The target is ribosomal silencing factor RsfS.

Target sequence: MEDSVLSTEPQAAAAAASEAAEGAAKSRPTNMVLLERILSSLDDDKAEDVVQIDLRGKTAIADFMVIATGRSSRQVAGIAEKLTDRLKQEYGILSKVEGRDTGDWVLIDTGDVIVHLFRPEVREFYQIEKLWQPGMTPGQDGA

Starting minibinder sequence: SAEPLIDFLVFVANRIKRKYKDDIPALKREFEIFREYASEYLRGKGVSEEDYEEIMEALDEYLRRAIEELEAQ

Co-folded model of the target and the binder:
């Protein structure tokens, strides 16, 4: 019962989600509407090399993953802040954000869509889009 | 630099845990599926054997602890 490693960020996200539900008048977007809004927000702030991955049928963590590049740590952090603010204002979505302090890799969990923002050299190192490669089936050799 | 990859994989595992916290048999299946994806991802990146072992050990410890904690509730 001493499982408190997630006590701060998850509790804040849970409280924020409760607050959004109480705001009830805001329409919850479909996963496709949310995806398109995220893509447009990234475009507005000049994110580069935007890639989207359809996770449906591959993993249950989200419907889509979006990966994009900012040229500097400050731009990465700024893109993340603008995106989370827009989703809160327009849909009442309260995102969980990790990695904001460094700006090398910022992860934004919006629910149906998970967004990863990287500096270019950090993105090239991790290549996390490869985690979800087509044909990768757990428990099979991929024959 | 194993730590950032550990952080990413644990983040994914934690999201799976939260989604399936009320269905432990399903959670175990999803953890096995994810573990295979993680292993293949790391092999495809060509991380050193030492980093591979460190990352997979950390992930396996997280997955095991997550199940134990939920079963203890």
């Amino acid at each position: 019962m001493e499982d408190s490693v997630l006590s701060t960020e998850p509790q804040a996200a849970a409280a924020a989600a409760s607050e959004a539900a109480e705001g009830a008048a805001k329409s919850r977007p479909t996963n496709m509407v949310l995806l398109e809004r995220i893509l447009s927000s990234l475009d507005d702030d000049k994110a580069e090399d935007v890639v989207q991955i359809d996770l449906r049928g591959k993993t249950a963590i989200a419907d889509f993953m979006v990966i994009a590049t900012g040229r500097s740590s400050r731009q990465v952090a700024g893109i993340a802040e603008k995106l989370t603010d827009r989703l809160k204002q327009e849909y009442g979505i309260l995102s969980k954000v990790e990695g904001r302090d460094t700006g090398d890799w910022v992860l934004i969990d919006t629910g149906d869509v998970i967004v990863h923002l990287f500096r270019p050299e950090v993105r090239e190192f991790y290549q996390i889009e490869k985690l979800w490669q087509p044909g990768m089936t757990p428990g099979q050799d991929g024959a | 630099s194993a730590e950032p990859l550990i952080d990413f994989l644990v983040f994914v595992a934690n999201r799976i845990k939260r989604k399936y916290k009320d269905d432990i048999p399903a959670l175990k299946r999803e953890f096995e599926i994810f573990r295979e994806y993680a292993s293949e991802y790391l092999r495809g990146k060509g991380v050193s054997e030492e980093d591979y072992e460190e990352i997979m050990e950390a992930l396996d410890e997280y997955l095991r602890r997550a199940i134990e904690e939920l079963e203890a509730q």

All structures and binding effects described here are computed, and it would take experiments to confirm them.

What does E69H do on the binder's third helix, where the glutamate has no steady contact with the target?

Prediction: The variant performs about as well as the starting design, which remains the incumbent, the best design so far. Histidine makes no lasting contact either, which probably explains the tie.

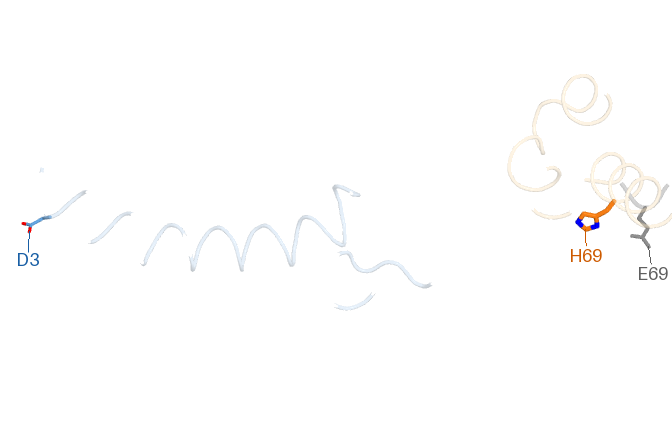
E69H near target D3, with the old side chain in gray, the new one in orange and the target residue in blue. Here and below, any dashes link polar atoms that lie close in one sampled model; some don't hold up in repeat predictions, and the text doesn't count them.

What about P4I, which replaces a first-helix proline resting against target Y126?

Prediction: Binding is expected to stay much the same. Isoleucine meets the same ring, so either residue seems adequate here. Binder Y37 gains a hydrogen bond to the backbone of target K58, without evident benefit.

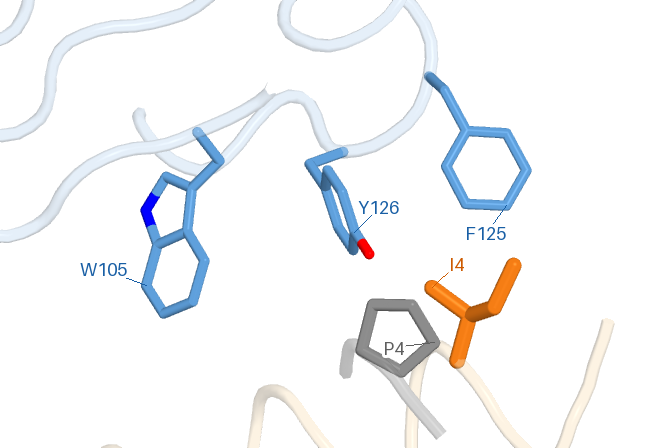
P4I with target W105, F125 and Y126.

Binder V12, in the first helix, touches target I61. How does V12L fare?

Prediction: It is expected to be a stronger binder and becomes the incumbent. Leucine only grazes target W105, L107, H116, I128 and L131. Elsewhere, binder E30 gains a hydrogen bond to the backbone of target A60, and binder F34 meets target W132. The longer side chain may help by changing how the helices settle.

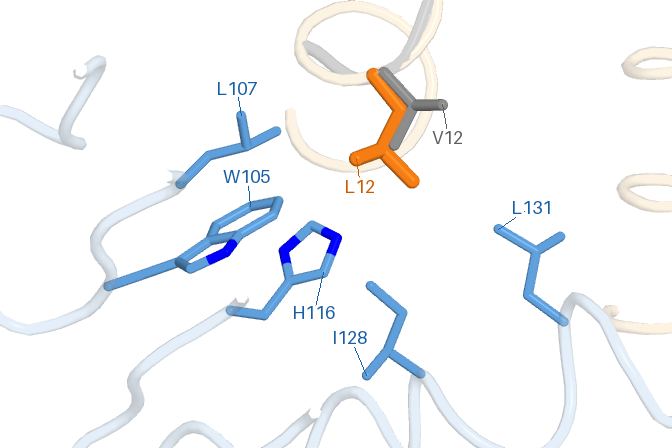
V12L with target W105, L107, H116, I128 and L131, the old binder overlaid on the new pose.

In the second helix, binder E30 hydrogen-bonds to target T59 and the backbone of A60. What follows from E30F?

Prediction: This variant underperforms the incumbent in silico. Phenylalanine still lies against A60 but cannot form those hydrogen bonds, the likely cause of the decline. New contacts from binder L12 and R15 to target I61 do not compensate.

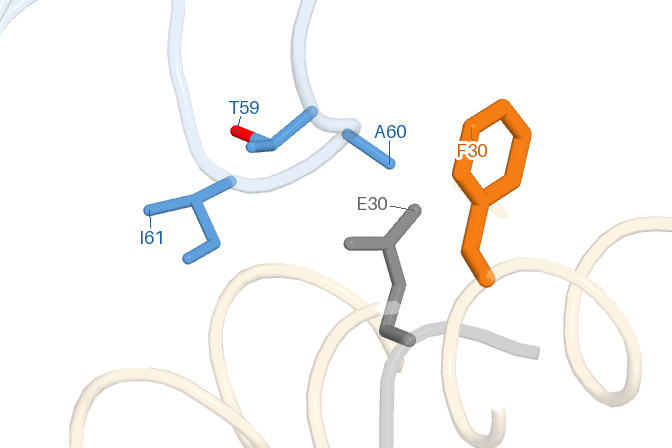
E30F with target T59, A60 and I61.

What happens with L5P, at a first-helix leucine lying against target F125 and Y126?

Prediction: A weaker binder is expected. Proline keeps Y126 but loses F125, and the pose shifts, with binder R15 reaching the backbone of target I61 and G111. Reduced coverage of the aromatic patch may be responsible, and proline can also disturb a helix.

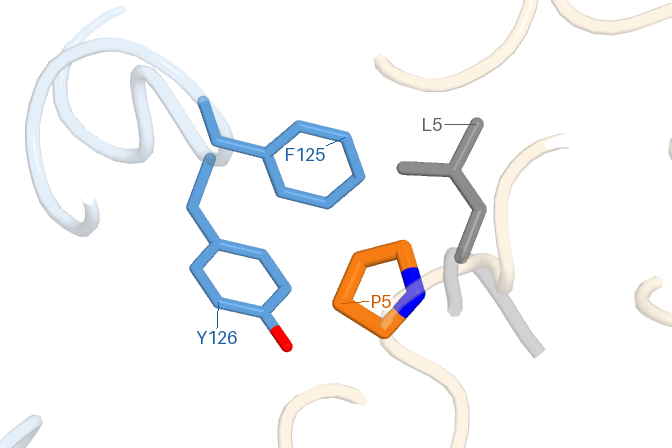
L5P with target F125 and Y126.

Does E40H matter, given that this second-helix glutamate touches target P134?

Prediction: The variant is roughly level with the incumbent. Histidine just brushes target P134 and T137, suggesting that the original contact contributes little.

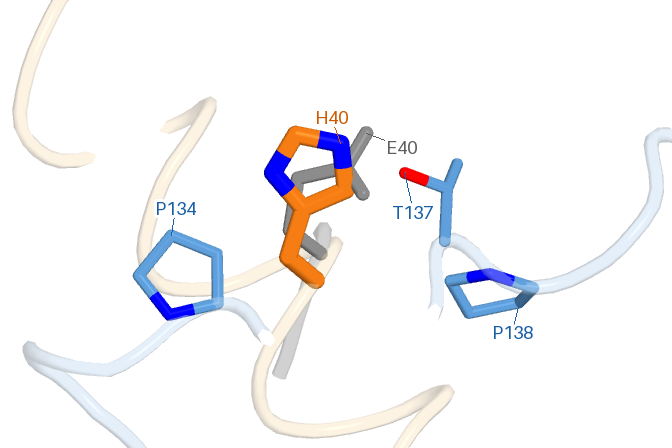
E40H with target P134, T137 and P138.

Binder Y20, in the first helix, hydrogen-bonds to the backbone of target A60. What if Y20F removes its hydroxyl?

Prediction: The variant outperforms the incumbent by a wide margin in silico, so Y20F is carried forward with V12L. Phenylalanine gives up the hydrogen bond and nestles against target A60 and I61. These nonpolar loop residues probably suit a plain ring, which avoids the cost of stripping water from a hydroxyl.

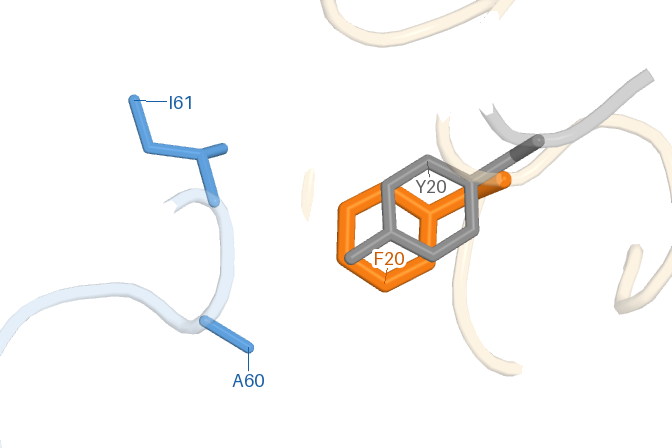
Y20F with target A60 and I61.

What comes of E3Q, early in the first helix, where the glutamate has no stable target partner?

Prediction: It is expected to be a weaker binder. Glutamine also finds no partner, while binder E40 gains contact with target P134. The contacts do not explain the decline.

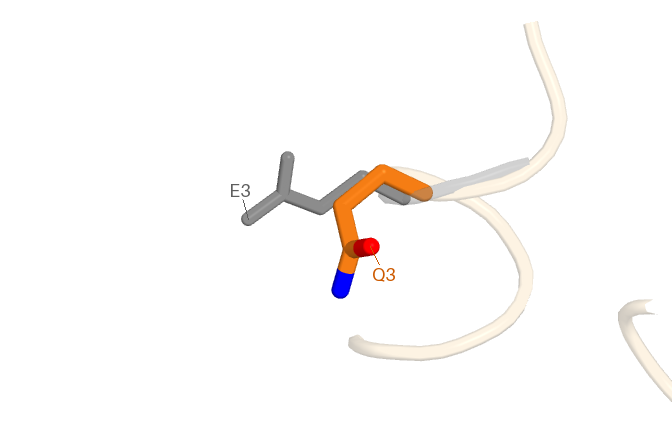
E3Q, with no target residue near enough to draw.

How does E30L compare, replacing the glutamate that touches and hydrogen-bonds to target T59 and A60?

Prediction: It underperforms heavily in silico. Leucine retains only nonpolar contact with A60, and binder K45 loses its hydrogen bond to target Q127. Together with E30F, this suggests that the loop needs a hydrogen-bonding partner at binder position 30.

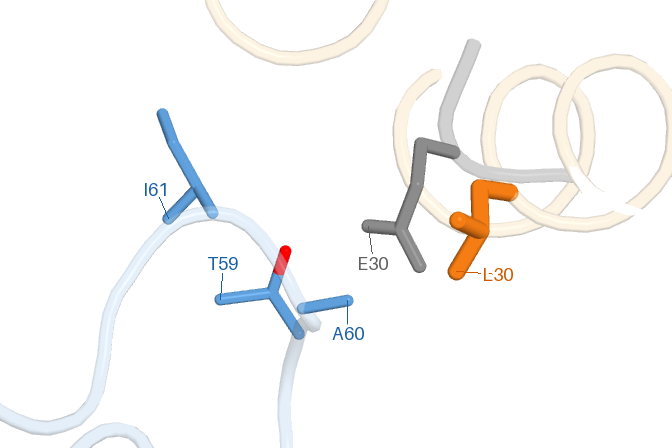
E30L with target T59, A60 and I61.

L5R puts a charge where leucine meets target F125 and Y126. What is the effect?

Prediction: The expected result is a weaker binder. Arginine contacts F125 alone, and its charged, strongly hydrated tip may be a poor match for this aromatic surface.

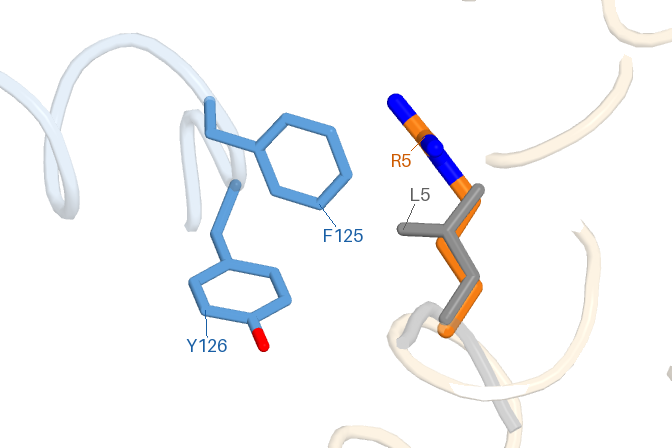
L5R with target F125 and Y126.

Binder F11, in the first helix, sits against the target's strand residues E98, W105 and L107. What does F11Y do?

Prediction: In silico, it underperforms the incumbent. Tyrosine keeps E98 and L107 but loses W105. Binder K19 also loses its salt bridge to target D109 and its hydrogen bond to the G111 backbone, while binder K45 lets go of target Q127. Accommodating the hydroxyl may disturb the wider interface.

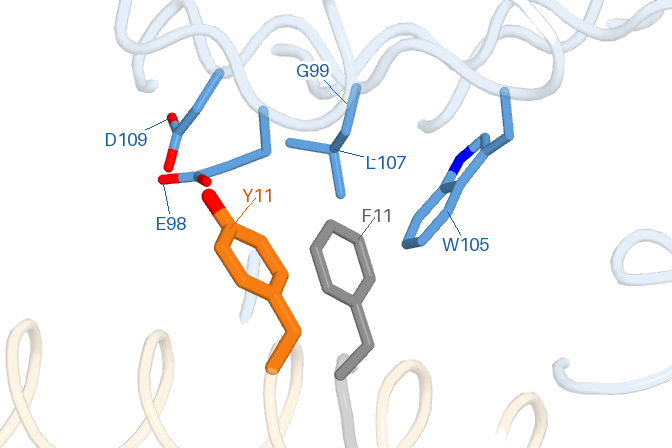
F11Y with target E98, G99, W105, L107 and D109.

And F8I, at the first-helix ring that contacts target W105, Y126 and I128?

Prediction: This is expected to be a weaker binder. Isoleucine holds Y126 and I128 but trades W105 for target L107, and the links from binder K19 to target D109 and binder K45 to target Q127 disappear. A smaller, branched side chain probably fills this hydrophobic site less well.

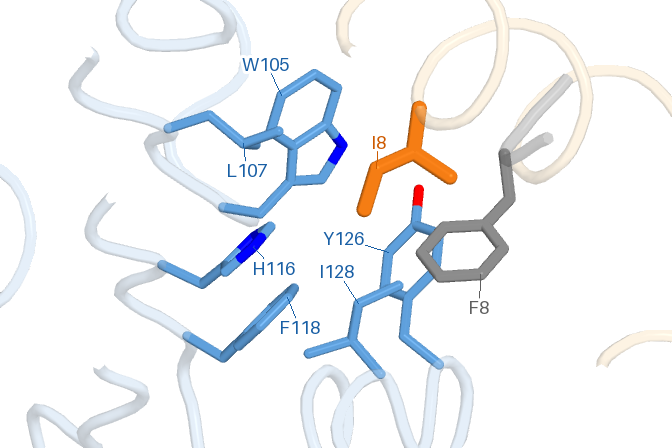
F8I with target W105, L107, H116, F118, Y126 and I128.

Binder F20 rests on target A60 and I61. What if F20M swaps its ring for a flexible chain?

Prediction: There is no clear change in modelled binding, and F20 stays. Methionine touches those residues only lightly, so nonpolar character may matter more here than the ring itself.

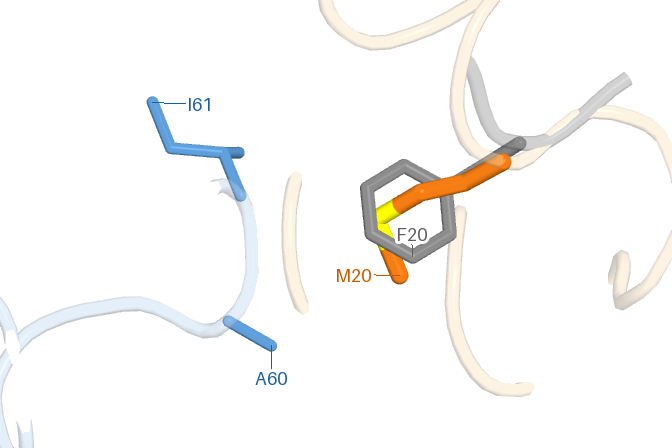
F20M with target A60 and I61.

In the second helix, binder K45 hydrogen-bonds to target Q127 and the backbone of F125. How does K45V perform?

Prediction: A much weaker binder is expected. Valine touches Q127 but cannot supply those bonds. Elsewhere, binder K19 exchanges its links to target D109 and G111 for one to the A60 backbone, and binder F20 loses target I61. Lysine's long reach and polar tip may help hold the whole binder in place.

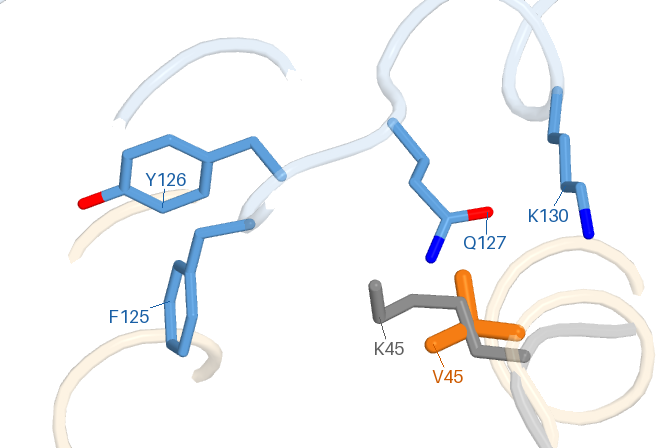
K45V with target F125, Y126, Q127 and K130.

F8Y adds a hydroxyl to the ring lying among target W105, Y126 and I128. What results?

Prediction: The variant greatly underperforms the incumbent in silico. Tyrosine keeps those contacts and adds a hydrogen bond to target H116, yet binder K19 loses its bonds to target D109 and G111, and binder K45 its bond to target Q127. Fitting a hydroxyl into this largely hydrophobic site seems to cost more than the new bond returns.

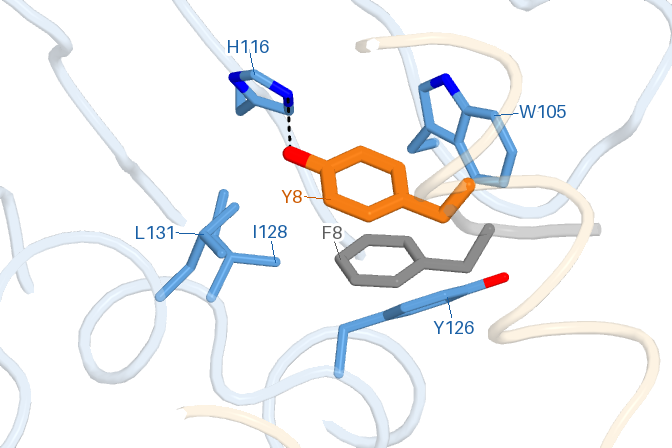
F8Y with target W105, H116, Y126, I128 and L131.

What about L5Y, which puts a ring in place of the leucine touching target F125 and Y126?

Prediction: It outperforms the incumbent in silico and takes its place. Tyrosine lies against F125, while the backbone of binder P4 gains a hydrogen bond to Y126. Binder F11 and R15 also reach target G99 and K96, respectively. Since arginine at position 5 likewise touches only F125, the advantage may come from pairing aromatic rings and from the accompanying adjustments.

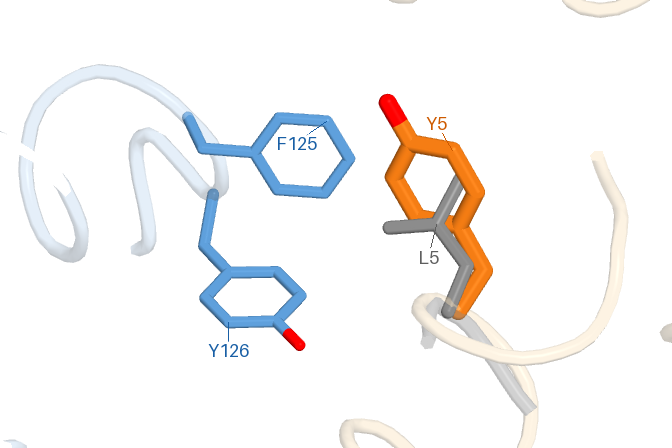
L5Y with target F125 and Y126.

Binder R15, in the first helix, forms salt bridges with target E98 and D109 and touches K96 and L107. What does R15N change?

Prediction: Expected binding is about the same, and R15 stays. Asparagine keeps L107 and hydrogen-bonds to D109, while binder R18 settles against E98. These contacts may offset the lost salt bridges.

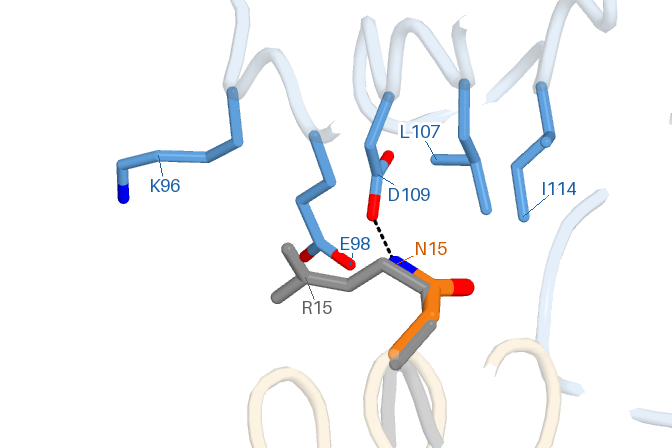
R15N with target K96, E98, L107, D109 and I114.

How does Y37R fare, at a second-helix tyrosine contacting target K58, L131, W132 and P134?

Prediction: It roughly matches the incumbent in silico and is not carried forward. Arginine keeps W132 and hydrogen-bonds to the L131 backbone, while binder I33 replaces binder F34 against W132. The new bond may balance the lost ring contacts.

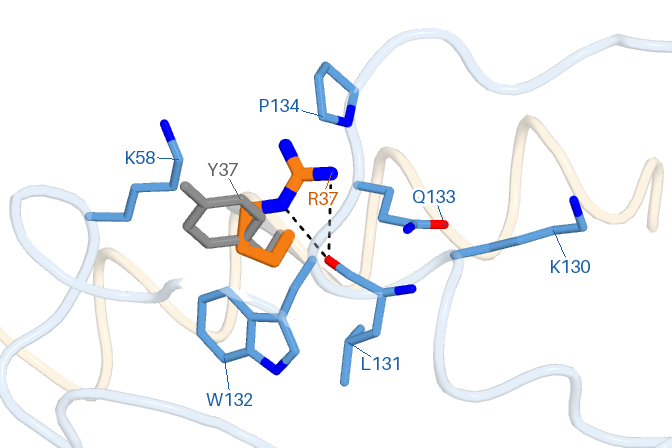
Y37R with target K58, K130, L131, W132, Q133 and P134.

Which design comes out best overall?

Prediction: The design carrying the mutations V12L, Y20F and L5Y, which is expected to be a far stronger binder than the starting design and has a confidently modelled interface.

Final sequence: SAEPYIDFLVFLANRIKRKFKDDIPALKREFEIFREYASEYLRGKGVSEEDYEEIMEALDEYLRRAIEELEAQ

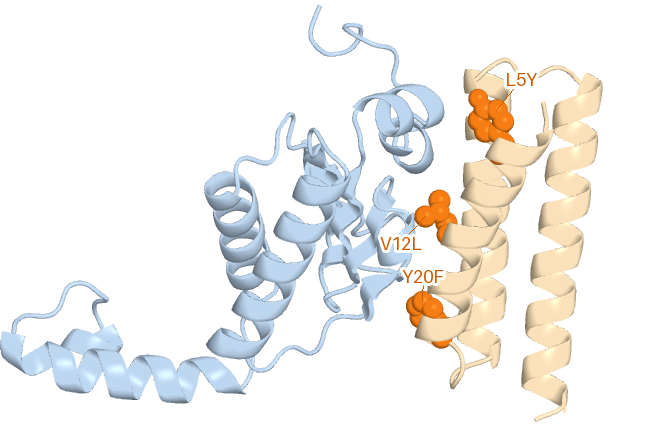
The final complex, with the target in pale blue, the binder in pale orange and the side chains of binder Y5, L12 and F20 as orange spheres.

What does RsfS want from a binder?

The predictions favor a largely hydrophobic face on the binder's first helix. That means phenylalanines at 8 and 11 and leucine at 12 around target W105, L107 and I128, tyrosine at 5 against target F125, and phenylalanine or methionine at 20 beside target A60 and I61.

Around that face they favor polar side chains that reach the target's backbone: binder E30 at the target's T59 and A60 loop, and binder K45 at target F125 and Q127. Binder K19, bonded to target D109 and G111, and binder Y41, bonded to the backbone of target Y126, also appear to contribute, though no variant tests them directly. Binder positions 4, 15, 37, 40 and 69 tolerate the mutations tried.

The predictions argue against tyrosine at binder positions 8, 11 and 20, even where it offers a hydrogen bond, and against hydrophobic replacements at 30 and 45. They also disfavor isoleucine at 8, proline or arginine at 5 and, for unclear reasons, glutamine at 3.